The starting design is an antibody Fv modelled against a probable sulredoxin from Saccharolobus solfataricus, where it sits on a patch of loops and neighbouring strands. All structures and binding outcomes here are computed, so they are plausible estimates rather than measurements.

Target sequence: VWKRTISAKALEKAKSAAVKVEDKVVFIANIKGTLYAMDAVCSHARCILDQLDEEKLTVKCYCHQALFDLRSGKMLEPPYVAPDAPKEKLGLKTYQIRDNGGWIEVDV

Starting design: VH: QVQLQQSGPRLVRPSQTLSLTCAISGDSVTSSLYTWNWIRQSPSRGLEWLGYTYYDGKWNNDYAVSVKSRITVNPDTSRNQFTLQLNSVTPEDTALYYCARFAPLGEFDYWGQGTLVTVSS VL: QSALTQPASVSGSPGQSITISCTGTSSDVENLKFVSWYQQHPDKAPKVLLYYVNRRASGVSSRFSGSKSGNTASLTISGLQAEDQADYHCSSLTRDGYSVFGGGTKLTVL

Folding the sequences together gives this model.
């Protein structure tokens, strides 16, 4: 179901944001006009993704620095406190995202 | 609407175990988005986070270093509640105890009503 | 010693604006990105005002606003009213995934 988040202008200015959508927190980004959405809560701990790399299309968790691919949600680097973590099992869900009439919507 | 309702004894003798319960309505203790926390407040230490439990397919806990050797936070899914056990209490554990839900954007958005627990002979 | 430092008290007159600071004193609260603010009236539980630095909780007046610069977050209350007299607490998510609280600030409305 499509749910409204923030304005397209707000996201363009901020580049990325963590937004609450129903009972989920979604990380959304606008990178050179392309929209991305994935779970904002890290799979390793209850902590928020916050460090976007626009060139590599990656986002890093605030806690313990696990690294995720923004496009697929796959974990690219494990948290530094658990270097042997099974990355293949710790990916995050991605979501469909759109600009609908000047508002960013996520299909949750 | 989410509501947290606390219960438990208000007087505990030194060396005994302090036990408090937080019953949840309007949400589930197994909701994977939130952590379920205990926080206490005293004039000398202010607000002090004690520990949490949360469910993400398994139960997870973490505790403040200051109480880690003495504390347990346990969920009870059948009653939709979680409990605090603090062992070997001293008068320094006298405080107003709160349970609280923590949301992932960094906020304790719902709090219990508070329970003043006095530890004395 | 708290990882977050607040002034012990602040005061203001009705209609004025006041600001309460919250300063991170350790690397555990780097950049204060996940700061939240709580209002606590006597004999009441804390109530969240702001989170994620500057997002207002549901039902909170626009007179309350938040900001940060470096390792200091600020709560600003504009149009001060008698009912704003309360204790105010800041909190931050640490890099280890738990929260710490500031020592609290007593606001007196003169």
């Amino acid at each position: 179901v499509w749910k409204r988040t923030i304005s397209a202008k707000a996201l363009e200015k901020a580049k990325s944001a963590a937004v609450k959508v129903e009972d989920k927190v979604v990380f959304i980004a606008n990178i050179k006009g392309t929209l991305y959405a994935m779970d904002a809560v890290c799979s390793h701990a209850r902590c928020i993704l916050d460090q976007l790399d626009e060139e590599k299309l990656t986002v890093k968790c605030y806690c313990h620095q696990a690294l995720f691919d923004l496009r697929s949600g796959k974990m690219l680097e494990p948290p530094y406190v658990a270097p042997d973590a099974p990355k293949e099992k710790l990916g995050l869900k991605t979501y469909q995202i759109r600009d609908n009439g000047g508002w960013i919507e996520v299909d949750v | 609407q989410v509501q947290l309702q606390q219960s438990g004894p208000r007087l505990v003798r030194p060396s005994q175990t302090l036990s408090l319960t937080c019953a949840i309505s309007g949400d589930s203790v197994t909701s994977s988005l939130y952590t379920w926390n205990w926080i206490r407040q005293s004039p000398s230490r202010g607000l002090e986070w004690l520990g949490y439990t949360y469910y993400d397919g398994k139960w997870n806990n973490d505790y403040a270093v200051s109480v880690k050797s003495r504390i347990t936070v346990n969920p009870d899914t059948s009653r939709n509640q979680f409990t605090l056990q603090l062992n070997s209490v001293t008068p320094e554990d006298t405080a107003l105890y709160y349970c609280a839900r923590f949301a992932p954007l960094g906020e304790f958005d719902y709090w219990g009503q508070g329970t003043l627990v006095t530890v004395s002979s | 010693q708290s990882a977050l430092t607040q002034p012990a008290s602040v005061s203001g007159s009705p209609g004025q604006s006041i600001t309460i600071s919250c300063t991170g004193t350790s690397s555990d609260v780097e950049n204060l990105k996940f700061v939240s603010w709580y209002q606590q009236h006597p004999d009441k539980a804390p109530k969240v005002l702001l989170y994620y630095v500057n997002r207002r909780a549901s039902g909170v007046s626009s007179r309350f606003s938040g900001s940060k610069s470096g390792n200091t977050a600020s709560l600003t209350i504009s149009g001060l009213q008698a009912e704003d007299q309360a204790d105010y607490h800041c909190s931050s998510l640490t890099r280890d995934g738990y929260s710490v609280f500031g020592g609290g600030t007593k606001l007196t409305v003169l």

Binder residues carry H: or L: for the heavy or light chain and are numbered sequentially along each chain. Residues without a prefix belong to the target.

In the starting pose, H:Thr35 and H:Tyr54 lie against Arg46, which also hydrogen-bonds to the backbone of H:Ser32, while H:Leu33 touches Asp23. From CDR-H3, H:Pro104 and H:Leu105 cover a nonpolar patch of Ala18, Val25 and Val41. In the light chain, L:Phe34 rests on Ile48 and Tyr62, and Tyr62 also meets L:Arg95 and the backbone of L:Leu93. L:Lys33 forms a salt bridge with Asp50, and L:Arg55 hydrogen-bonds to the backbone of Ala18.

Step 1, H:Asp56Arg in CDR-H2, is predicted to boost binding. The aspartate only grazes Arg46, whereas the longer arginine donates a hydrogen bond to the backbone of Cys42. Arg46 also changes partners, giving up H:Ser32 and close contact with H:Tyr54 to hydrogen-bond with H:Thr35 and H:Asn37 and lie against H:Tyr52. The gain may come from both the new backbone bond and this reseating. The variant becomes the reference, the best design so far, on which further edits are made.

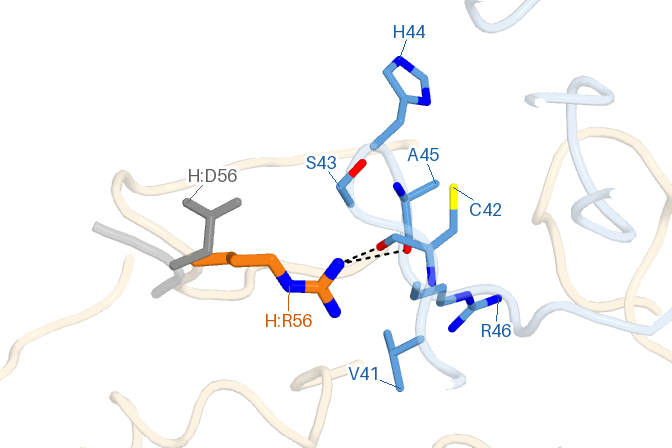
H:Asp56Arg beside the target stretch from Val41 to Arg46, with the old side chain in gray, the new one in orange and target residues in blue. The close-ups each come from a single predicted structure, whose polar contacts are dashed; the text counts only contacts that most of the models share.

Step 2 combines H:Asn37Gln, L:Glu30Trp and L:Phe34Tyr, and predicted binding is much weaker. In the reference, H:Asn37 hydrogen-bonds to Arg46, L:Phe34 covers Ile48 and Tyr62, and L:Glu30 has no stable partner. The variant cannot be placed reliably. A longer amide, a bulky indole or an added hydroxyl could each be responsible, and none of the edits is kept.

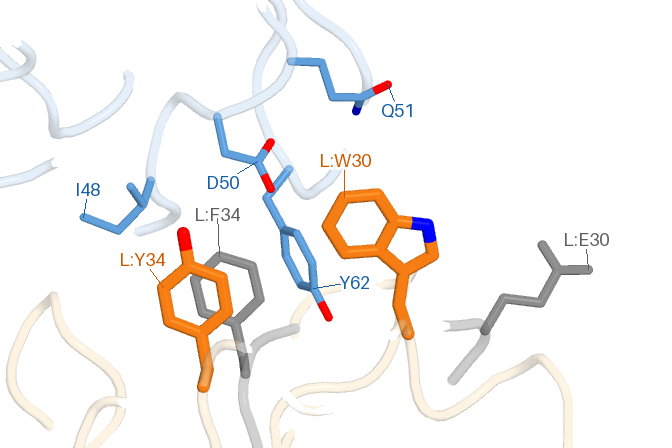
L:Phe34Tyr and L:Glu30Trp with Ile48, Asp50, Gln51 and Tyr62.

Step 3, L:Phe34Met in CDR-L1, leaves predicted binding essentially unchanged. Methionine covers Ile48 and Tyr62 as phenylalanine does, suggesting that this patch needs a nonpolar partner but not necessarily a ring. Tyr62 gains contact with L:Asn31 and L:Lys33, while CDR-L3 loses some packing on Tyr62 and hydrogen bonds to His64 and Tyr80. The reference keeps phenylalanine.

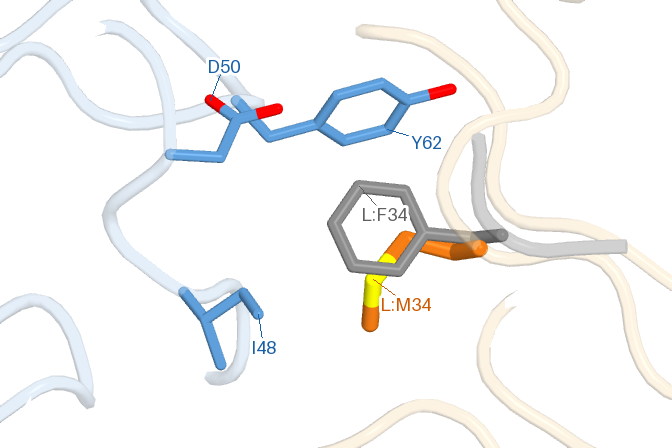
L:Phe34Met with Ile48, Asp50 and Tyr62.

With H:Thr35His in step 4, the modelled interface deteriorates sharply. This CDR-H1 threonine both touches Arg46 and hydrogen-bonds to it, and with histidine no dependable pose emerges. The ring is probably too large for the space beside the target arginine, so threonine stays.

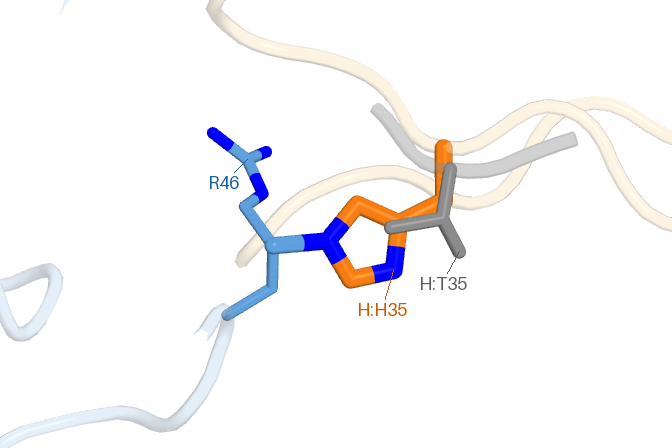
H:Thr35His beside Arg46.

Step 5, L:Asp96Asn in CDR-L3, is predicted to diminish binding. The residue keeps its backbone hydrogen bond to His64 but loses the bond to Tyr80, and neighbouring L:Arg95 loses its backbone pairing with His64. New CDR-H2 contacts with Val41, Ser43 and Ala45 apparently fail to compensate in this setting. The edit is dropped.

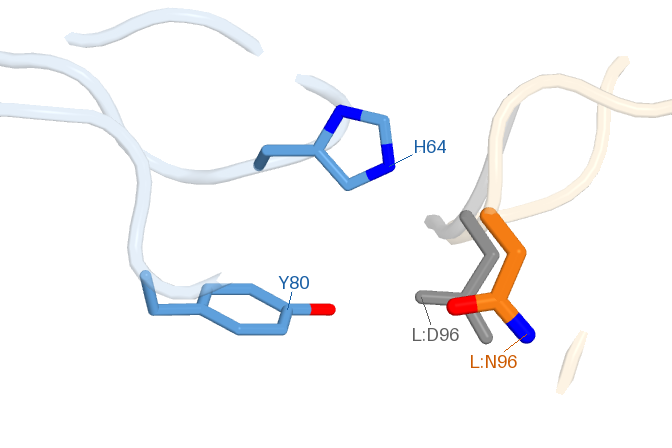
L:Asp96Asn with His64 and Tyr80.

Step 6 brings together L:Phe34Val, L:Arg95Met and L:Gly97Tyr, giving a design far less likely to bind, by the model. In the reference, the first two positions touch Tyr62, and the backbone of L:Gly97 hydrogen-bonds to Arg46. The variant has no trustworthy pose. A tyrosine could crowd Arg46, or valine could be too short to cover Ile48 and Tyr62, but the effects cannot be separated. All three edits are discarded.

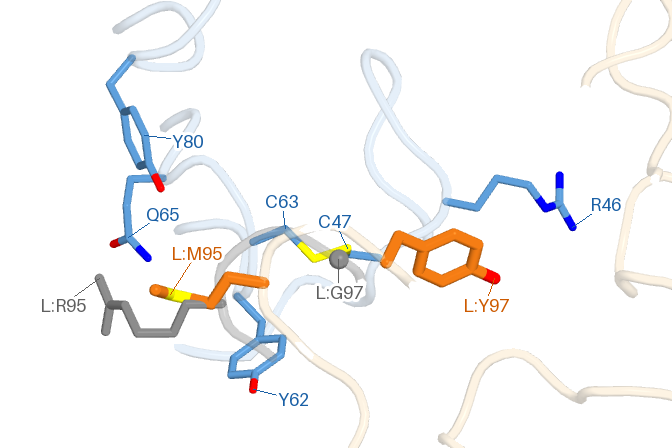
L:Arg95Met and L:Gly97Tyr with Arg46, Cys47, Tyr62, Cys63, Gln65 and Tyr80.

In step 7, H:Arg56Tyr makes predicted binding weaker. Tyrosine lies against Ser43 and Arg46 but does not replace the hydrogen bond to the Cys42 backbone. Arg46 returns to H:Ser32 and H:Tyr54, losing its bonds to H:Thr35 and H:Asn37 and its contact with H:Tyr52. This reversal suggests that H:Arg56, which is retained, influences how Arg46 is seated.

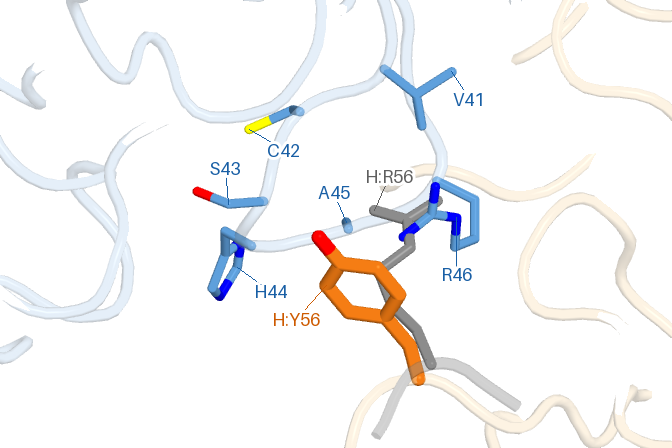
H:Arg56Tyr beside the stretch from Val41 to Arg46.

Step 8, L:Arg55Trp in CDR-L2, is predicted to diminish binding greatly. The arginine hydrogen-bonds to the backbone of Ala18 in a target strand, and the tryptophan variant finds no convincing placement. A rigid indole presumably cannot reproduce the reach of that flexible donor. The reference is unchanged.

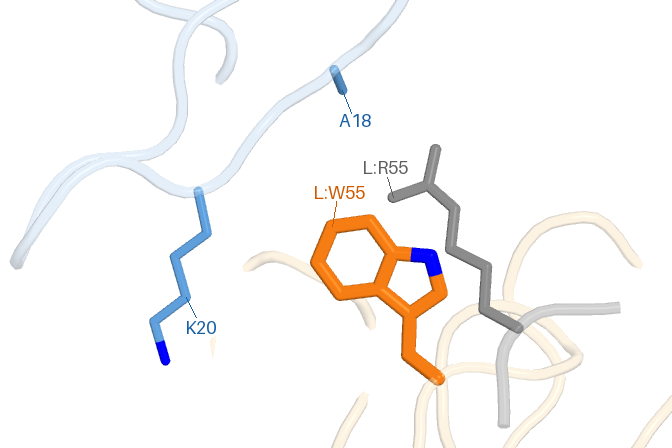
L:Arg55Trp with Ala18 and Lys20.

Step 9 makes H:Arg56Lys, H:Glu107Gly and L:Asp96Ser together, and the modelled interface deteriorates. Lysine lacks the bond to Cys42 and puts its positive charge near Arg46, which loses its hold on H:Thr35, H:Asn37 and H:Tyr52. L:Ser96 only brushes Cys63 and His64, and H:107 has no stable contact before or after. Charge alone may be insufficient at H:56, though the accompanying edits blur that reading. None is carried forward.

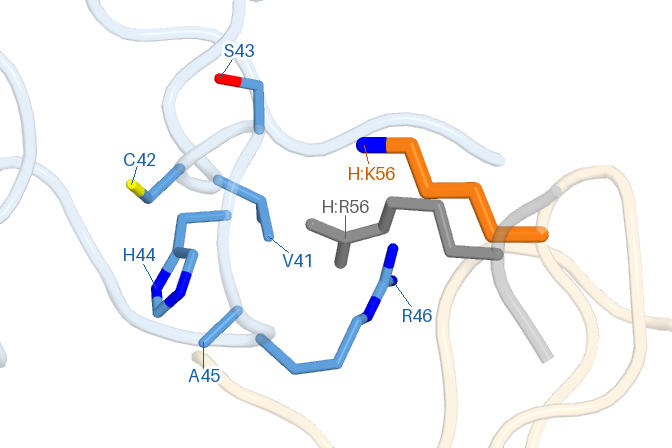
H:Arg56Lys beside the stretch from Val41 to Arg46.

After H:Thr35Trp in step 10, the design is much less likely to bind, by the model. Threonine's close fit with Arg46 gives way to a complex that cannot be modelled with confidence. As with histidine, excess bulk is the likely cause, and the edit is set aside.

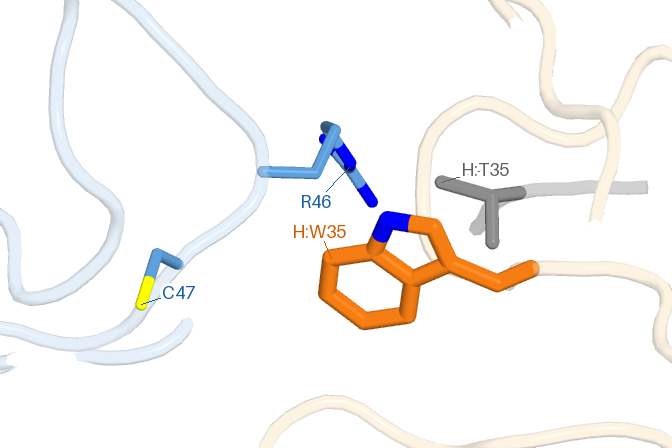
H:Thr35Trp with Arg46 and Cys47.

Step 11 tries L:Asp96Trp, and predicted binding is far weaker. Aspartate hydrogen-bonds to Tyr80 and, through its backbone, to His64, while the tryptophan variant has no reliable pose. The penalty exceeds that of asparagine, which suggests that this part of CDR-L3 tolerates a large ring poorly. The reference stands.

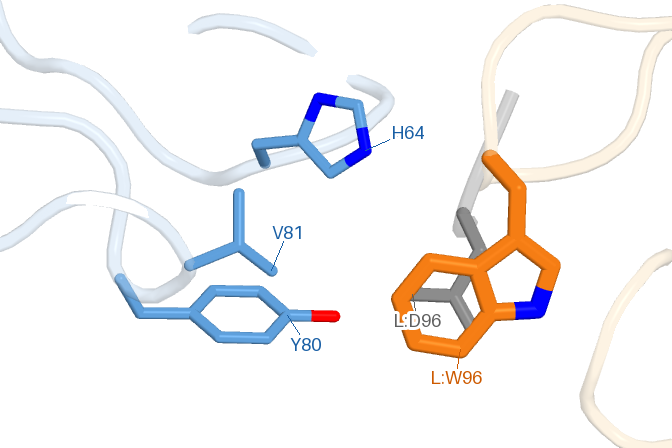
L:Asp96Trp with His64, Tyr80 and Val81.

Step 12, H:Phe102Leu in CDR-H3, is predicted to diminish binding. Phenylalanine lies against Arg46, but leucine makes no lasting target contact. Arg46 moves from H:Thr35, H:Asn37 and H:Tyr52 to H:Tyr54 and the backbones of H:Ser32 and H:Leu33. Aromatic faces pair well with a guanidinium group, so the ring plausibly helps hold Arg46 in place. Phenylalanine stays.

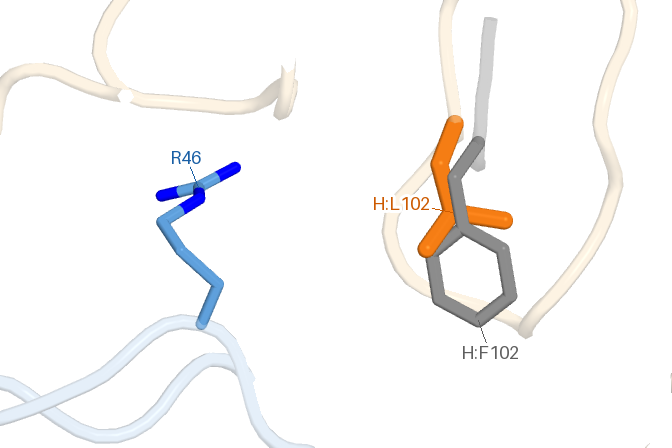
H:Phe102Leu beside Arg46.

Step 13 combines H:Thr35Ser, H:Tyr54Met and L:Asp96Ser, and the modelled interface improves. Methionine settles against Arg46, where tyrosine only skims His44, Ala45 and Arg46. H:Ser35 still touches Arg46, though without threonine's hydrogen bond. L:Ser96 keeps the backbone bond to His64, while the Tyr80 bond and the pairing of L:Arg95 with His64 disappear, so neither seems indispensable. Elsewhere, H:Arg56 adds a bond to the Val41 backbone, H:Leu33 meets Val41, and L:Tyr51 meets Lys20. No single edit can take the credit, and all three enter the new reference.

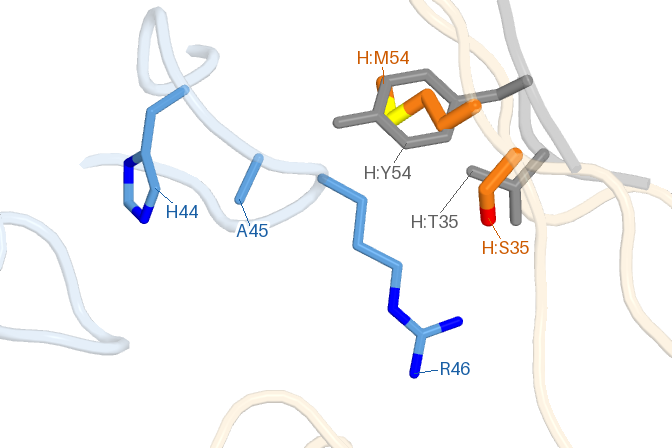
H:Tyr54Met and H:Thr35Ser with His44, Ala45 and Arg46.

Step 14 introduces H:Ser35Trp, H:Arg56Phe and L:Ser99Trp, which together make predicted binding much weaker. Both serines contact Arg46 in the reference, L:Ser99 through a hydrogen bond, and a phenylalanine side chain cannot donate the bonds that H:Arg56 makes to Val41 and Cys42. No credible pose results. Crowding around Arg46 would agree with step 10, but any of the edits may contribute, and all are dropped.

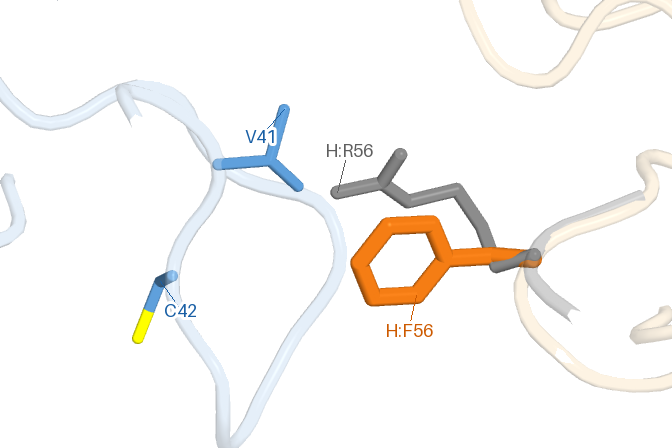
H:Arg56Phe with Val41 and Cys42, with the old binder laid onto the new pose.

With L:Tyr52Trp in step 15, the design is less likely to bind, by the model. The larger CDR-L2 ring rests on Ala18 and Ile48, which tyrosine hardly reaches. However, H:Leu105 loses Ala18, H:Pro104 loses Val41, and H:Arg56 loses its bond to the Val41 backbone. The local gain seems to come at the expense of the heavy chain's fit, and tyrosine is kept.

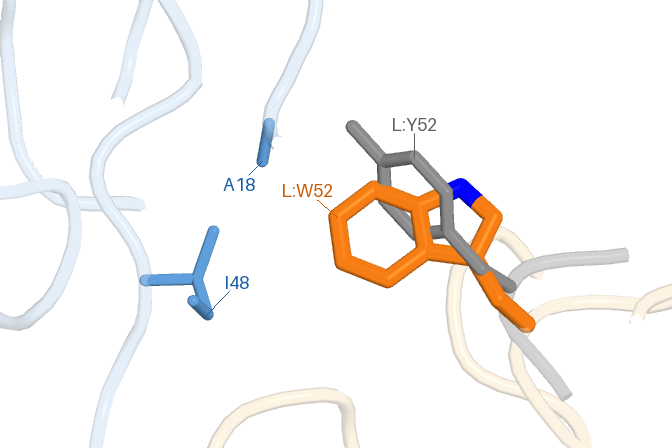
L:Tyr52Trp with Ala18 and Ile48.

Step 16, H:Met54Tyr, restores the starting residue, and the modelled interface deteriorates severely. Methionine lies against Arg46, whereas the tyrosine variant cannot be placed with confidence. Earlier references accommodate tyrosine here, so the preference appears to depend on H:Ser35, L:Ser96 or both. The contacts do not explain the size of the drop. Methionine remains.

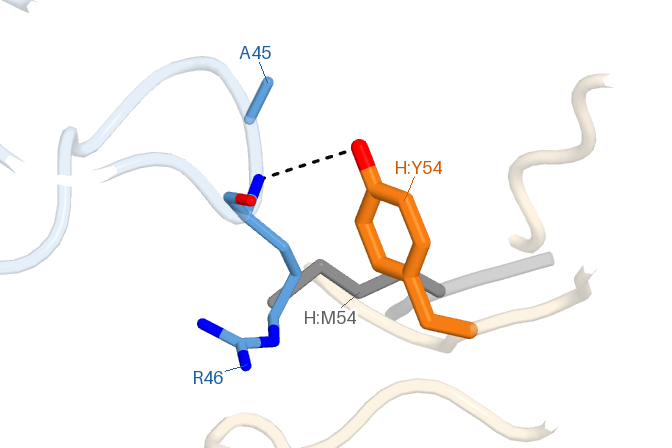
H:Met54Tyr with Ala45 and Arg46.

In step 17, H:Arg56Ile is predicted to diminish binding. Isoleucine touches His44 but gives up the contact with Ser43 and the hydrogen bonds to the Val41 and Cys42 backbone. H:Leu33 shifts from Val41 to Asp23, and L:Tyr51 leaves Lys20. New packing of H:Trp49 on Arg46 and H:Leu105 on Ile48 apparently does not offset these losses, so arginine stays.

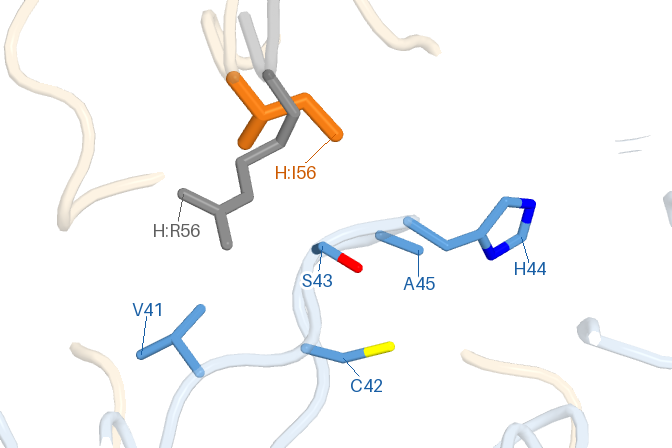
H:Arg56Ile beside the stretch from Val41 to Ala45.

Step 18 applies L:Phe34Met to the current reference, and predicted binding is stronger. Methionine keeps Ile48 and Tyr62 and sheds phenylalanine's contact with Asp50. L:Tyr52 now rests on Ile48, while H:Leu105 loses Ala18. The flexible side chain may let its neighbours settle around Ile48 in this background, although the contacts do not clearly explain why the same edit is neutral in step 3. This variant becomes the reference.

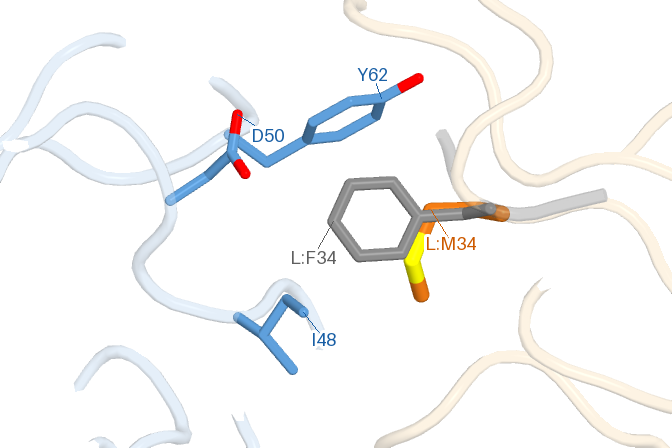
L:Phe34Met with Ile48, Asp50 and Tyr62.

Step 19, H:Ser35Glu, leaves the design far less likely to bind, by the model. In the current reference, serine both touches and hydrogen-bonds to Arg46. Glutamate forms a salt bridge with it, but Arg46 loses its bond to H:Asn37 and its contact with H:Met54, and H:Leu33 leaves Val41. The light chain gains contacts with Arg46 and Tyr62, seemingly to little effect. The longer side chain probably disturbs the pocket more than the charge pairing can repay, and serine is retained.

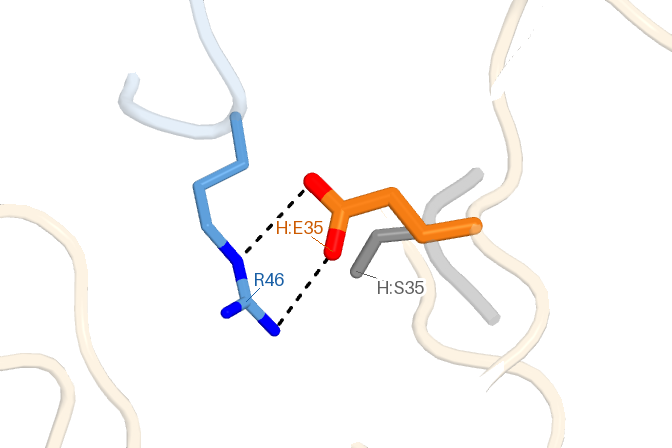
H:Ser35Glu beside Arg46.

The best design in the series is that of step 18, which differs from the start by H:Thr35Ser, H:Tyr54Met, H:Asp56Arg, L:Phe34Met and L:Asp96Ser. Its predicted binding is much stronger than that of the starting design, and its interface is modelled with moderate confidence.

Final design: VH: QVQLQQSGPRLVRPSQTLSLTCAISGDSVTSSLYSWNWIRQSPSRGLEWLGYTMYRGKWNNDYAVSVKSRITVNPDTSRNQFTLQLNSVTPEDTALYYCARFAPLGEFDYWGQGTLVTVSS VL: QSALTQPASVSGSPGQSITISCTGTSSDVENLKMVSWYQQHPDKAPKVLLYYVNRRASGVSSRFSGSKSGNTASLTISGLQAEDQADYHCSSLTRSGYSVFGGGTKLTVL

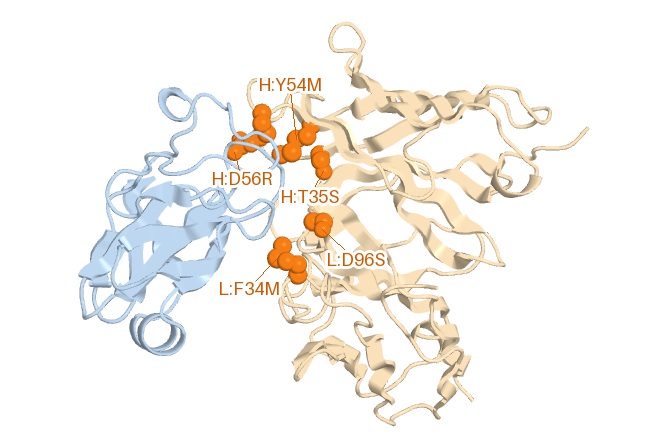
The whole final complex, with the target in pale blue, the binder in pale orange and the side chains that differ from the start as orange spheres.

The predictions favor, above all, a binder that encloses Arg46 without crowding it. That means a small hydroxyl side chain at H:35, hydrogen bonds from H:Asn37, L:Ser99 and the backbone of L:Gly97, and aromatic walls from H:Phe102 and H:Tyr52. With serines at H:35 and L:96, methionine is strongly preferred to tyrosine at H:54. At H:56, arginine fares best of the residues tried, probably because it can donate hydrogen bonds to the backbone of Val41 and Cys42.

Around that centre, the favored model has H:Pro104 and H:Leu105 on the nonpolar surface at Val25 and Val41, and a flexible hydrophobic residue at L:34 over Ile48 and Tyr62. L:Arg55 reaches the Ala18 backbone, and a small residue at L:96 bonds to His64 through its own backbone. Salt bridges from L:Lys33 to Asp50 and from H:Glu107 to Lys20 complete the interface, though neither is tested on its own.

The predictions argue against rings or glutamate at H:35, leucine in place of the ring at H:102, and tryptophan at L:52, L:55 or L:96. An added contact, even a salt bridge, can leave the modelled interface poorer when neighbouring contacts are lost with it, and an edit that is neutral in one background can be favored in another.